Client: The target is a lipoprotein from Cyanobacteriota, possibly a single domain of it.

Target sequence: MIRVALLFSLVLVTGCSSPRPTPRPDLNGLLRQSVNSRRDPSLGGRWLASLGQRNGRERVELIDLRNRSPVPLPGLNRADAQPISVSVSGDGQRLAVVQQREDRTELVLYRRKIGATQRLPLDPPGVPRSVSLDGSGRRLAVQVSRNGRWDVDLIRLP

Starting minibinder sequence: PDEARVKAVNSFILKLVHDYIPKIDFEFFDEDGELYVDVKFKPDKITEEEKEEFLKKIEEYSKIF

Modelled complex:
């Protein structure tokens, strides 16, 4: 049994008089049930974004974990773009997506209230691979490949 | 620690754990508002090299931020 500590320090959970960990059955059950049909999950509050497999093609999916209902994402899953990575903000209203088009890999911000993507530039230029939005949806971490090296950019969003 | 950095680490670890699901048992849980994961390797599904690679990636993500 290996517990991964996510607070920049290893936390060993003891059973005597400590606060009890609360299992996440909503997340655990969904990930176990969909291992062959889902990848690249991102959790933001009650919202789970991921790449779902449909008819040999991956699409960005968003699920409200409270009722396990899929959320429509108009203007996001274009036929000419293949998603590579996704992340969702804590309020479920913003998604950051890395997507492959024929001639480039691009980073976009999707805002549900608008129903459209906005391309986000990378400076210096590089090939984005993986993304993480924070709870506010105004800070975005991006794994970027530059000259054979991996960087992590932190981007502020309005 | 910077909340955006902590969220990024947690998010990348979630993605990493998902990539290993056929080879691991896992349990996500909340503790003090933070997400943790317990991982147990399935001995009939994972090689020693794959275990070492997984642990190396966990360490690398923890160090990036």
């Amino acid at each position: 049994m290996i517990r991964v500590a996510l607070l920049f320090s290893l936390v060993l959970v003891t059973g005597c008089s400590s606060p009890r960990p609360t299992p996440r059955p909503d997340l655990n059950g969904l990930l176990r049930q969909s291992v062959n049909s889902r990848r690249d999950p991102s959790l933001g509050g009650r919202w789970l974004a991921s790449l779902g497999q449909r008819n040999g093609r991956e699409r960005v999916e968003l699920i409200d974990l409270r009722n396990r209902s899929p959320v429509p994402l108009p203007g996001l899953n274009r036929a000419d773009a293949q998603p590579i990575s996704v992340s969702v903000s804590g309020d479920g209203q913003r998604l950051a997506v890395v997507q492959q088009r024929e001639d480039r890999t691009e980073l976009v911000l999707y805002r549900r209230k608008i129903g459209a993507t906005q391309r986000l530039p990378l400076d210096p230029p590089g090939v984005p691979r993986s993304v993480s939005l924070d709870g506010s949806g105004r800070r975005l971490a991006v794994q970027v490949s530059r000259n054979g090296r991996w960087d992590v950019d932190l981007i502020r969003l309005p | 620690p910077d909340e955006a950095r902590v969220k990024a680490v947690n998010s990348f670890i979630l993605k990493l754990v998902h990539d290993y699901i056929p080879k691991i048992d896992f349990e996500f849980f909340d503790e003090d508002g933070e997400l943790y994961v317990d991982v147990k390797f399935k001995p009939d599904k994972i090689t020693e090299e794959e275990k070492e690679e997984f642990l190396k990636k966990i360490e690398e993500y923890s160090k990036i931020f």

Consultant: Every structure and outcome here is a prediction, and none rests on a binding measurement.

Client: Round one changes the binder's phenylalanine 26 to tyrosine. What happens?

Consultant: Phe26 rests against target Leu31 and Arg32. The modelled interface deteriorates sharply, so the starting design remains the current lead. Tyr26 adds hydrogen bonds to the target backbone at Asn28 and Arg32, but binder Glu27 loses its bonds to those residues. Accommodating the hydroxyl may cost more than it returns.

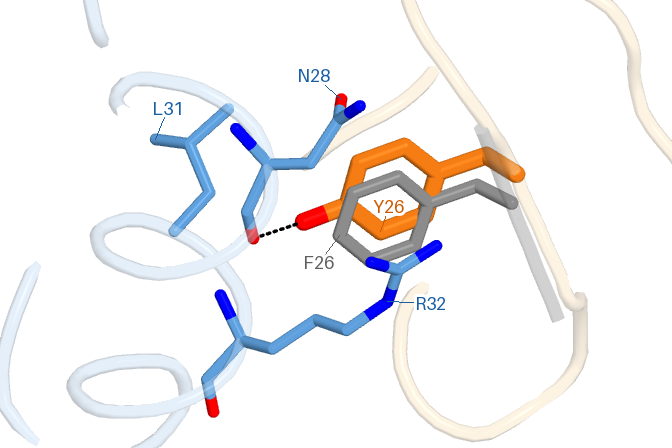
Phenylalanine 26 to tyrosine, with the old side chain gray, the new one orange, and target Asn28, Leu31 and Arg32 blue. These views use one predicted model apiece and draw its polar contacts as dashes; the text goes by what most predictions agree on, which may be fewer bonds.

Client: What about aspartate 30 to glutamate with phenylalanine 65 to leucine?

Consultant: Asp30 forms a backbone hydrogen bond with target Thr22 and a salt bridge with Arg24; Phe65 touches target Val152. This is a better predicted binder and becomes the current lead. Glu30 keeps the same charge and contacts, while Leu65 meets target Ile2 instead. Either substitution could be responsible.

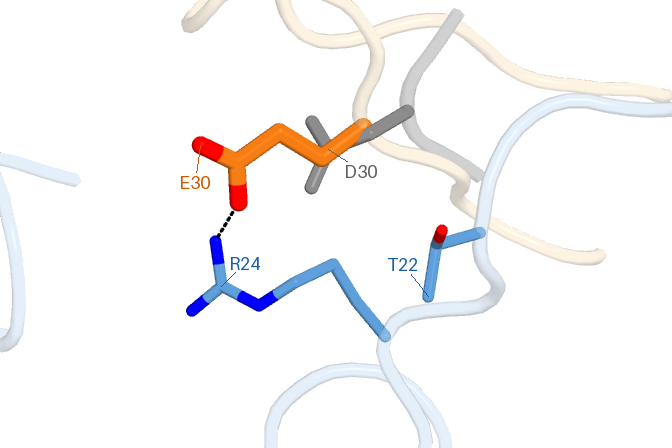
Aspartate 30 to glutamate, beside target Thr22 and Arg24.

Client: And isoleucine 13 to tryptophan with phenylalanine 29 to proline?

Consultant: Ile13 touches target Phe8, and Phe29 lies along target Pro21, Thr22 and Pro23. The predicted effect is strongly negative. No reliable binding arrangement emerges. Proline may distort the loop, or tryptophan may be too bulky.

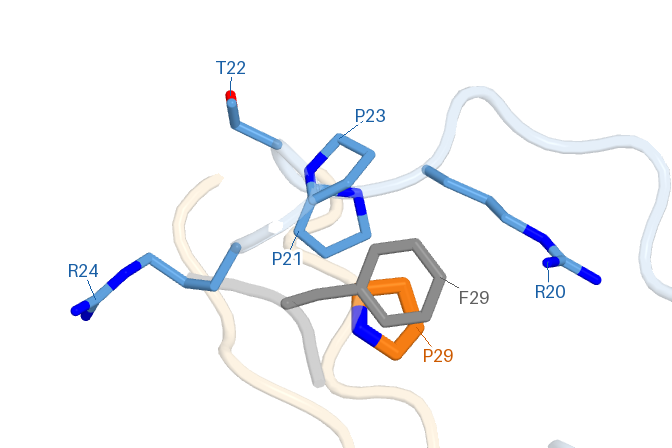
Phenylalanine 29 to proline, overlaid on the earlier pose beside target Arg20 through Arg24.

Client: Next, phenylalanine 28 to aspartate and leucine 65 to glycine?

Consultant: Phe28 sits against target Leu27 and Leu31, its backbone bonding to Arg24 and Asn28; Leu65 touches target Ile2. The variant is a far poorer predicted binder, with uncertain placement. A charge among leucines is probably unfavorable, although glycine also removes a hydrophobic side chain.

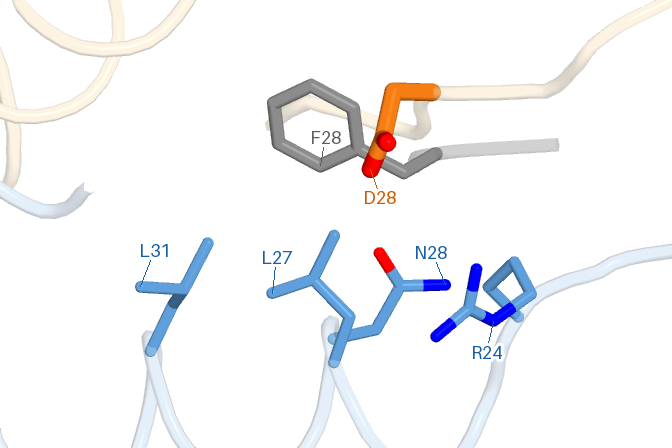
Phenylalanine 28 to aspartate, overlaid on the earlier pose near target Leu27 and Leu31.

Client: What does valine 39 to methionine do?

Consultant: Val39 has no consistent target contact in the current lead. The modelled interface deteriorates badly. Met39 reaches target Ile2 and Val4, but the binder moves and loses contacts with target Pro41, Arg139 and Leu154. The longer side chain seems to gain locally at the expense of the overall fit.

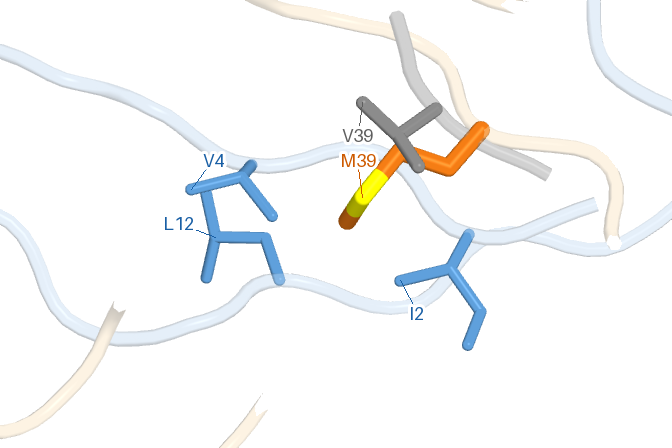
Valine 39 to methionine, with target Ile2, Val4 and Leu12.

Client: Round six combines valine 17 to isoleucine, histidine 18 to tyrosine and tyrosine 36 to proline. How does it fare?

Consultant: Val17 has no regular partner, His18 touches target Leu31, Arg39 and Pro41, and Tyr36 touches target Leu7. The predicted effect is positive, and all three carry forward. In a shifted pose, Tyr18 hydrogen-bonds to target Ser34 and the Leu31 backbone, also reaching Val35 and Arg38. Ile17 has no steady contact, and Pro36 only grazes the target. Tyrosine's reach and hydroxyl are a plausible explanation, though not an isolated one.

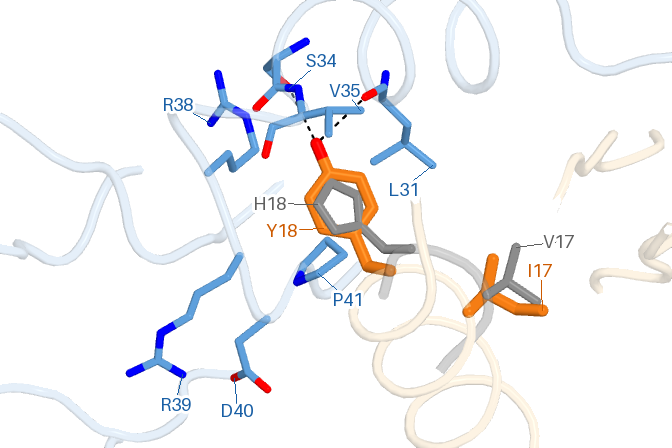
Histidine 18 to tyrosine and valine 17 to isoleucine, with target Leu31, Ser34, Val35 and Pro41.

Client: How about phenylalanine 28 to glutamine with phenylalanine 29 to isoleucine?

Consultant: Phe28 covers target Leu27 and Leu31, and Phe29 follows target Pro21 through Pro23. This pair makes a much poorer predicted binder, lacking a dependable pose. Polar glutamine may suit the leucines poorly, but branched isoleucine could share the blame.

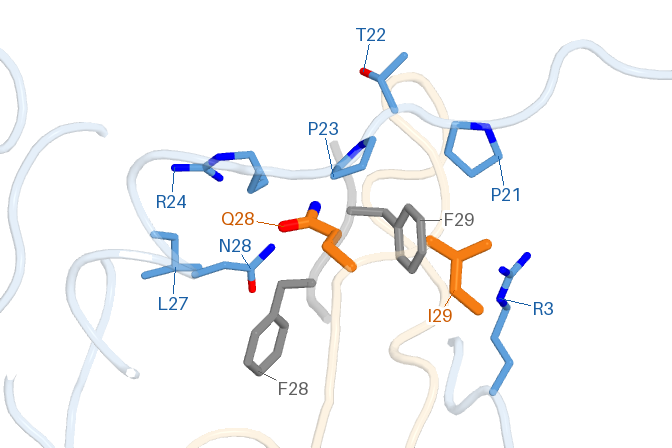
Phenylalanine 28 to glutamine and phenylalanine 29 to isoleucine, overlaid on the earlier pose near target Pro21, Pro23 and Leu27.

Client: And lysine 15 to histidine?

Consultant: Lys15 forms a salt bridge with target Asp40 and hydrogen-bonds to the target backbone at Asp40, Pro41 and Val86. The predicted effect is severely negative. The binder cannot be placed reliably, probably because histidine, shorter and mostly neutral, cannot reproduce that network.

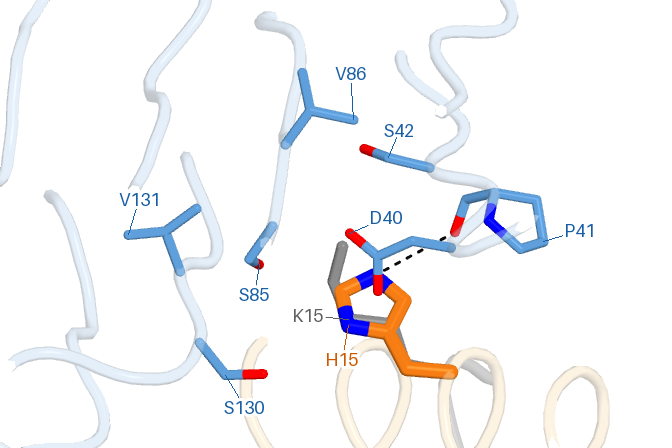
Lysine 15 to histidine, with target Asp40, Pro41 and Val86.

Client: What of glutamate 27 to asparagine, leucine 35 to glycine and aspartate 38 to tyrosine?

Consultant: Glu27 touches target Pro23, Leu35 touches target Leu43, and Asp38 forms a salt bridge with target Arg3. The modelled interface deteriorates greatly, leaving no trustworthy arrangement. Losing either the hydrophobic contact or the charge pair might explain it.

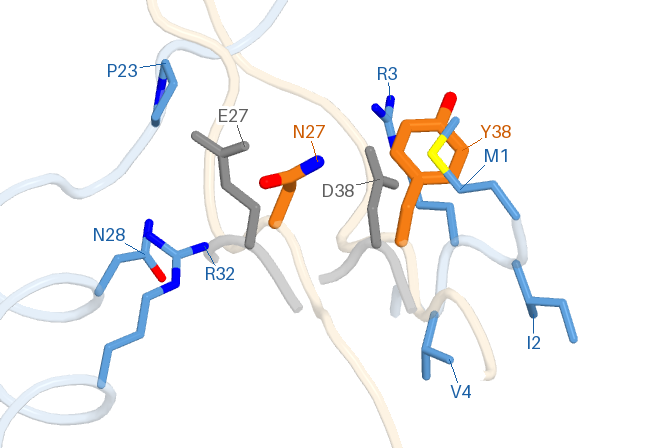
Aspartate 38 to tyrosine and glutamate 27 to asparagine, overlaid on the earlier pose near target Arg3 and Pro23.

Client: Round ten has proline 1 to methionine, phenylalanine 29 to leucine and valine 39 to isoleucine. The result?

Consultant: Pro1 has no stable contact, Phe29 lines target Pro21 through Pro23, and Val39 now pairs with target Ile2 through the backbone. It is a far poorer predicted binder. Met1 skims target Phe8, Ile39 keeps the pairing, and Leu29 loses target Thr22. Binder Ser11, Lys15 and Tyr18 also lose hydrogen bonding, which may matter, though no single substitution can be blamed.

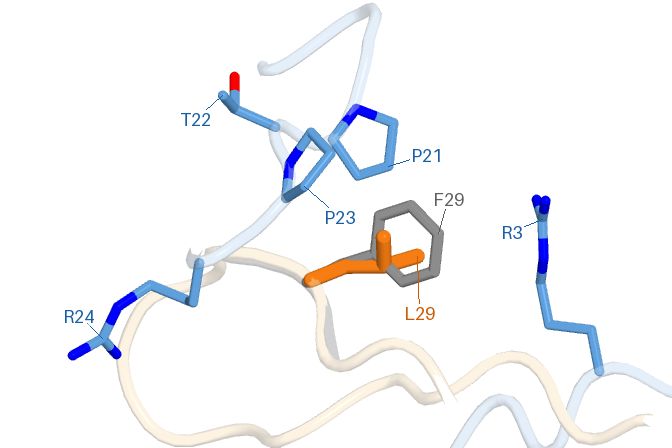
Phenylalanine 29 to leucine, beside target Pro21, Thr22 and Pro23.

Client: And lysine 7 to asparagine with tyrosine 61 to asparagine?

Consultant: Lys7 bonds to the target backbone at Leu43 and Leu133, while Tyr61 brushes target Gln143. The predicted effect is markedly negative. Asn61 gains a hydrogen bond to Gln143, but Asn7 loses the one to Leu43, perhaps for lack of reach. These small changes hardly explain so large a decline.

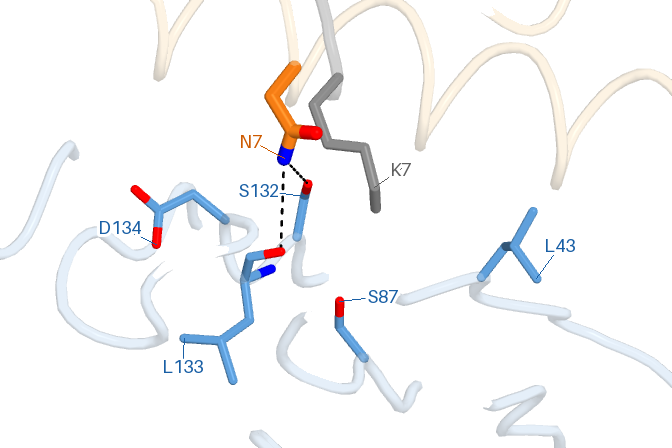
Lysine 7 to asparagine, with target Leu43, Leu133 and Asp134.

Client: What about phenylalanine 26 to serine?

Consultant: The ring lies against target Leu31 and Arg32. Without it, the modelled interface deteriorates steeply. Ser26 keeps only the backbone's hydrogen bond to Arg32, and the binder shifts, suggesting that the ring helps hold it in position.

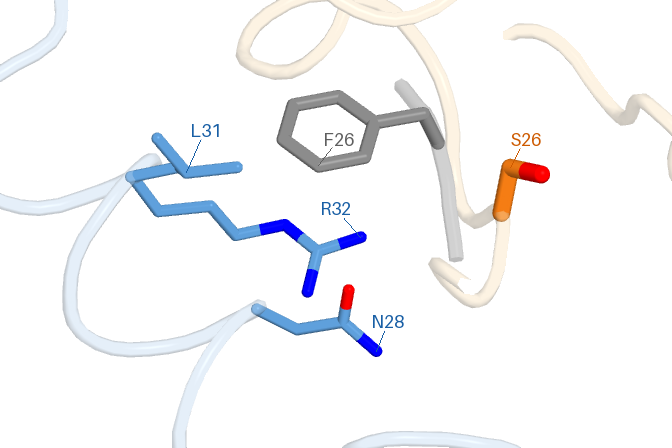
Phenylalanine 26 to serine, with target Asn28, Leu31 and Arg32.

Client: And phenylalanine 26 to leucine, with glutamate 34 to glutamine and phenylalanine 41 to methionine?

Consultant: Phe26 contacts target Leu31 and Arg32, Glu34 target Leu6, and Phe41 target Ile2. Together they yield a much poorer predicted binder. The pose changes: Leu26 loses the ring's packing, Gln34 has no lasting contact, and Met41 scarcely reaches Ile2. Hydrophobicity alone may not suffice at position 26, though the other substitutions cloud that reading.

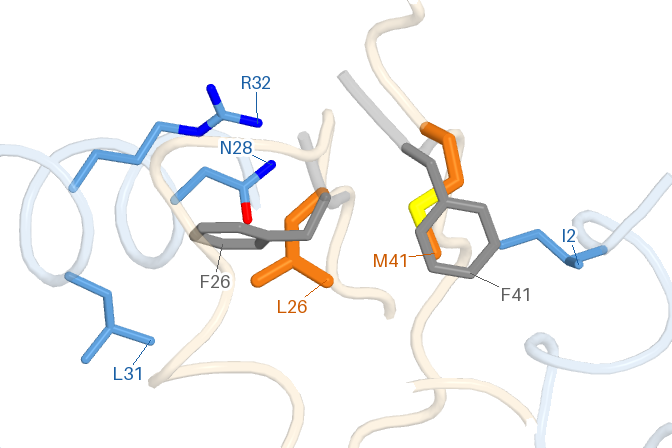
Phenylalanine 26 to leucine and phenylalanine 41 to methionine, with target Ile2, Leu31 and Arg32.

Client: What does alanine 4 to isoleucine do?

Consultant: Ala4 touches target Arg139. The modelled interface improves, making this the current lead. Ile4 itself has no consistent target contact. The binder resettles, giving up contacts from its Asp2, Arg5 and Lys7, while its Ser11 gains hydrogen bonds to target Ser42 and Ser87. The benefit therefore appears indirect.

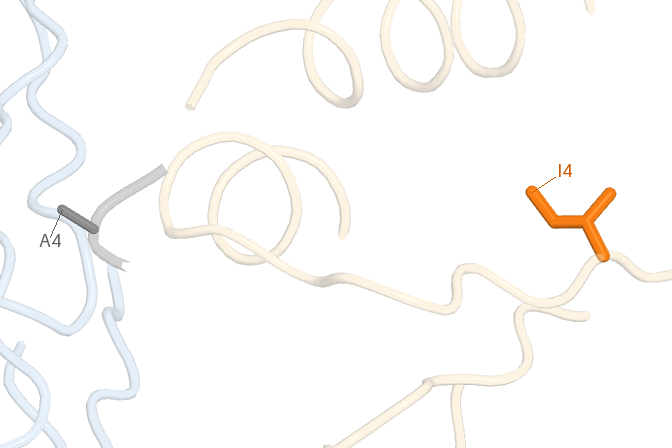
Alanine 4 to isoleucine, with the old binder overlaid on the new pose and no target residue close enough to draw.

Client: How about lysine 15 to methionine?

Consultant: Lys15 still engages target Asp40, Pro41 and Val86. The predicted effect is heavily negative, and no credible pose remains. Methionine is long but lacks the charged, hydrogen-bonding tip, so this and the histidine result both point to lysine's amino group.

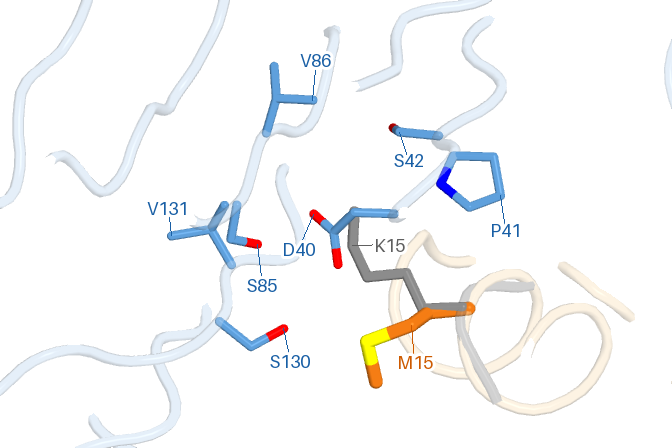
Lysine 15 to methionine, overlaid on the earlier pose near target Asp40, Pro41 and Val86.

Client: And glutamate 27 to phenylalanine with aspartate 32 to phenylalanine?

Consultant: Glu27 lightly contacts target Pro23, Asn28 and Arg32, and Asp32 touches target Pro19. This is a far poorer predicted binder, with its placement unresolved. Acids may suit this arginine-rich stretch of the target better than rings, but the contacts leave the cause unclear.

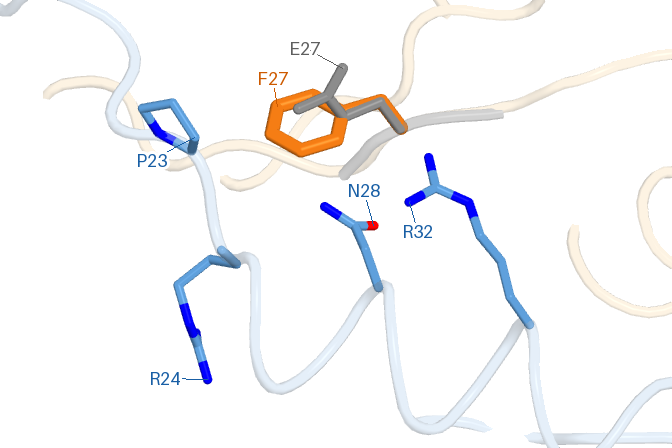
Glutamate 27 to phenylalanine, overlaid on the earlier pose near target Pro23, Asn28 and Arg32.

Client: What about tyrosine 18 to histidine, glutamate 30 to aspartate and leucine 65 to phenylalanine?

Consultant: Tyr18 bonds to target Leu31 and Ser34, Glu30 to target Thr22 and Arg24, and Leu65 now nestles against target Asp134 and Arg139 through Ala141. With these starting residues restored, the modelled interface deteriorates drastically. The binder relocates, with His18 at target Ser145 and Trp150, Asp30 grazing target Pro125, and Phe65 at target Asp80, Arg101 and Glu102. The replaced residues probably support the lead's pose as a group.

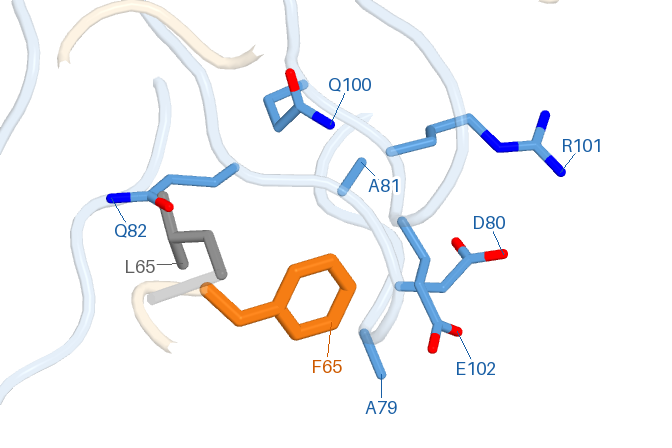
Leucine 65 to phenylalanine, with the old binder overlaid on the new pose near target Asp80, Arg101 and Glu102.

Client: And phenylalanine 29 to methionine?

Consultant: Phe29 runs along target Pro21, Thr22 and Pro23. The predicted effect is about neutral, so the current lead stands. Met29 keeps those contacts, suggesting that a ring is unnecessary here.

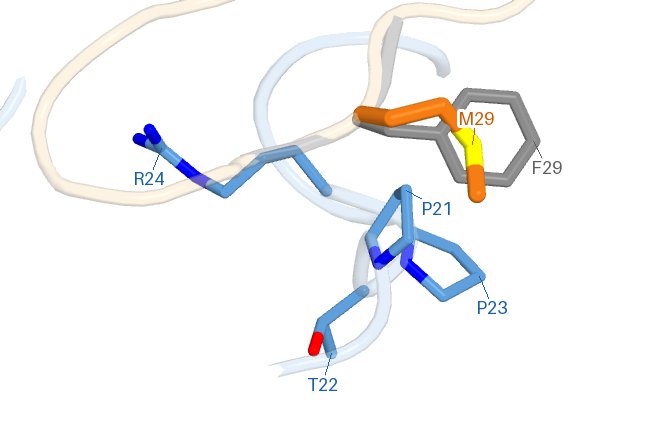
Phenylalanine 29 to methionine, beside target Pro21 through Arg24.

Client: Which design comes out best overall?

Consultant: The lead from round fourteen, a far better predicted binder than the start. It carries alanine 4 to isoleucine, valine 17 to isoleucine, histidine 18 to tyrosine, aspartate 30 to glutamate, tyrosine 36 to proline and phenylalanine 65 to leucine.

Final sequence: PDEIRVKAVNSFILKLIYDYIPKIDFEFFEEDGELPVDVKFKPDKITEEEKEEFLKKIEEYSKIL

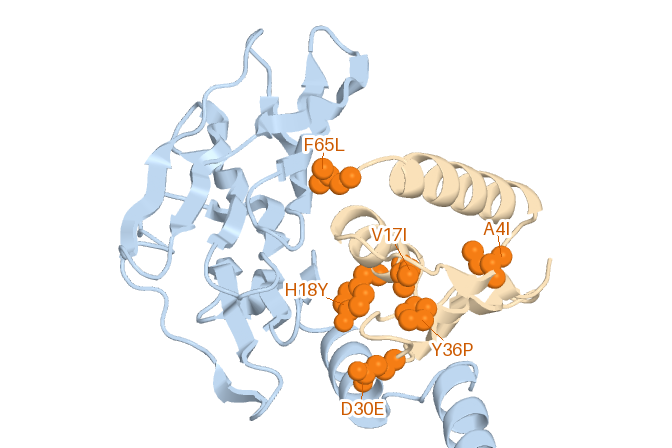
The whole final complex, with the target pale blue, the binder pale orange and the substituted side chains as orange spheres.

Client: So what does this target want from a binder?

Consultant: On the binder's first helix, the predictions favor Lys15, whose charged tip meets target Asp40 and nearby backbone oxygens. They also favor Tyr18 reaching target Leu31 and Ser34, although it never changes alone. Small, polar Ser11 bonds to target serines, while Phe12 covers target strands around Val131 and Val142 and Leu14 meets target Pro41 through Leu43; those three roles rest on contacts alone.

Around target Leu27 and Leu31, the predictions favor phenylalanine at binder positions 26 and 28, with firmer evidence for 26. Position 29 accepts phenylalanine or methionine against the target's prolines. An acid at 30 pairs with target Arg24, and Leu65 sits by target Leu140 and Ala141.

They disfavor replacing Lys15, shrinking Phe26 or giving it a hydroxyl, methionine at 39, and probably polar residues at 28. Judge each substitution across the whole modelled interface, since a new local contact can come with losses elsewhere.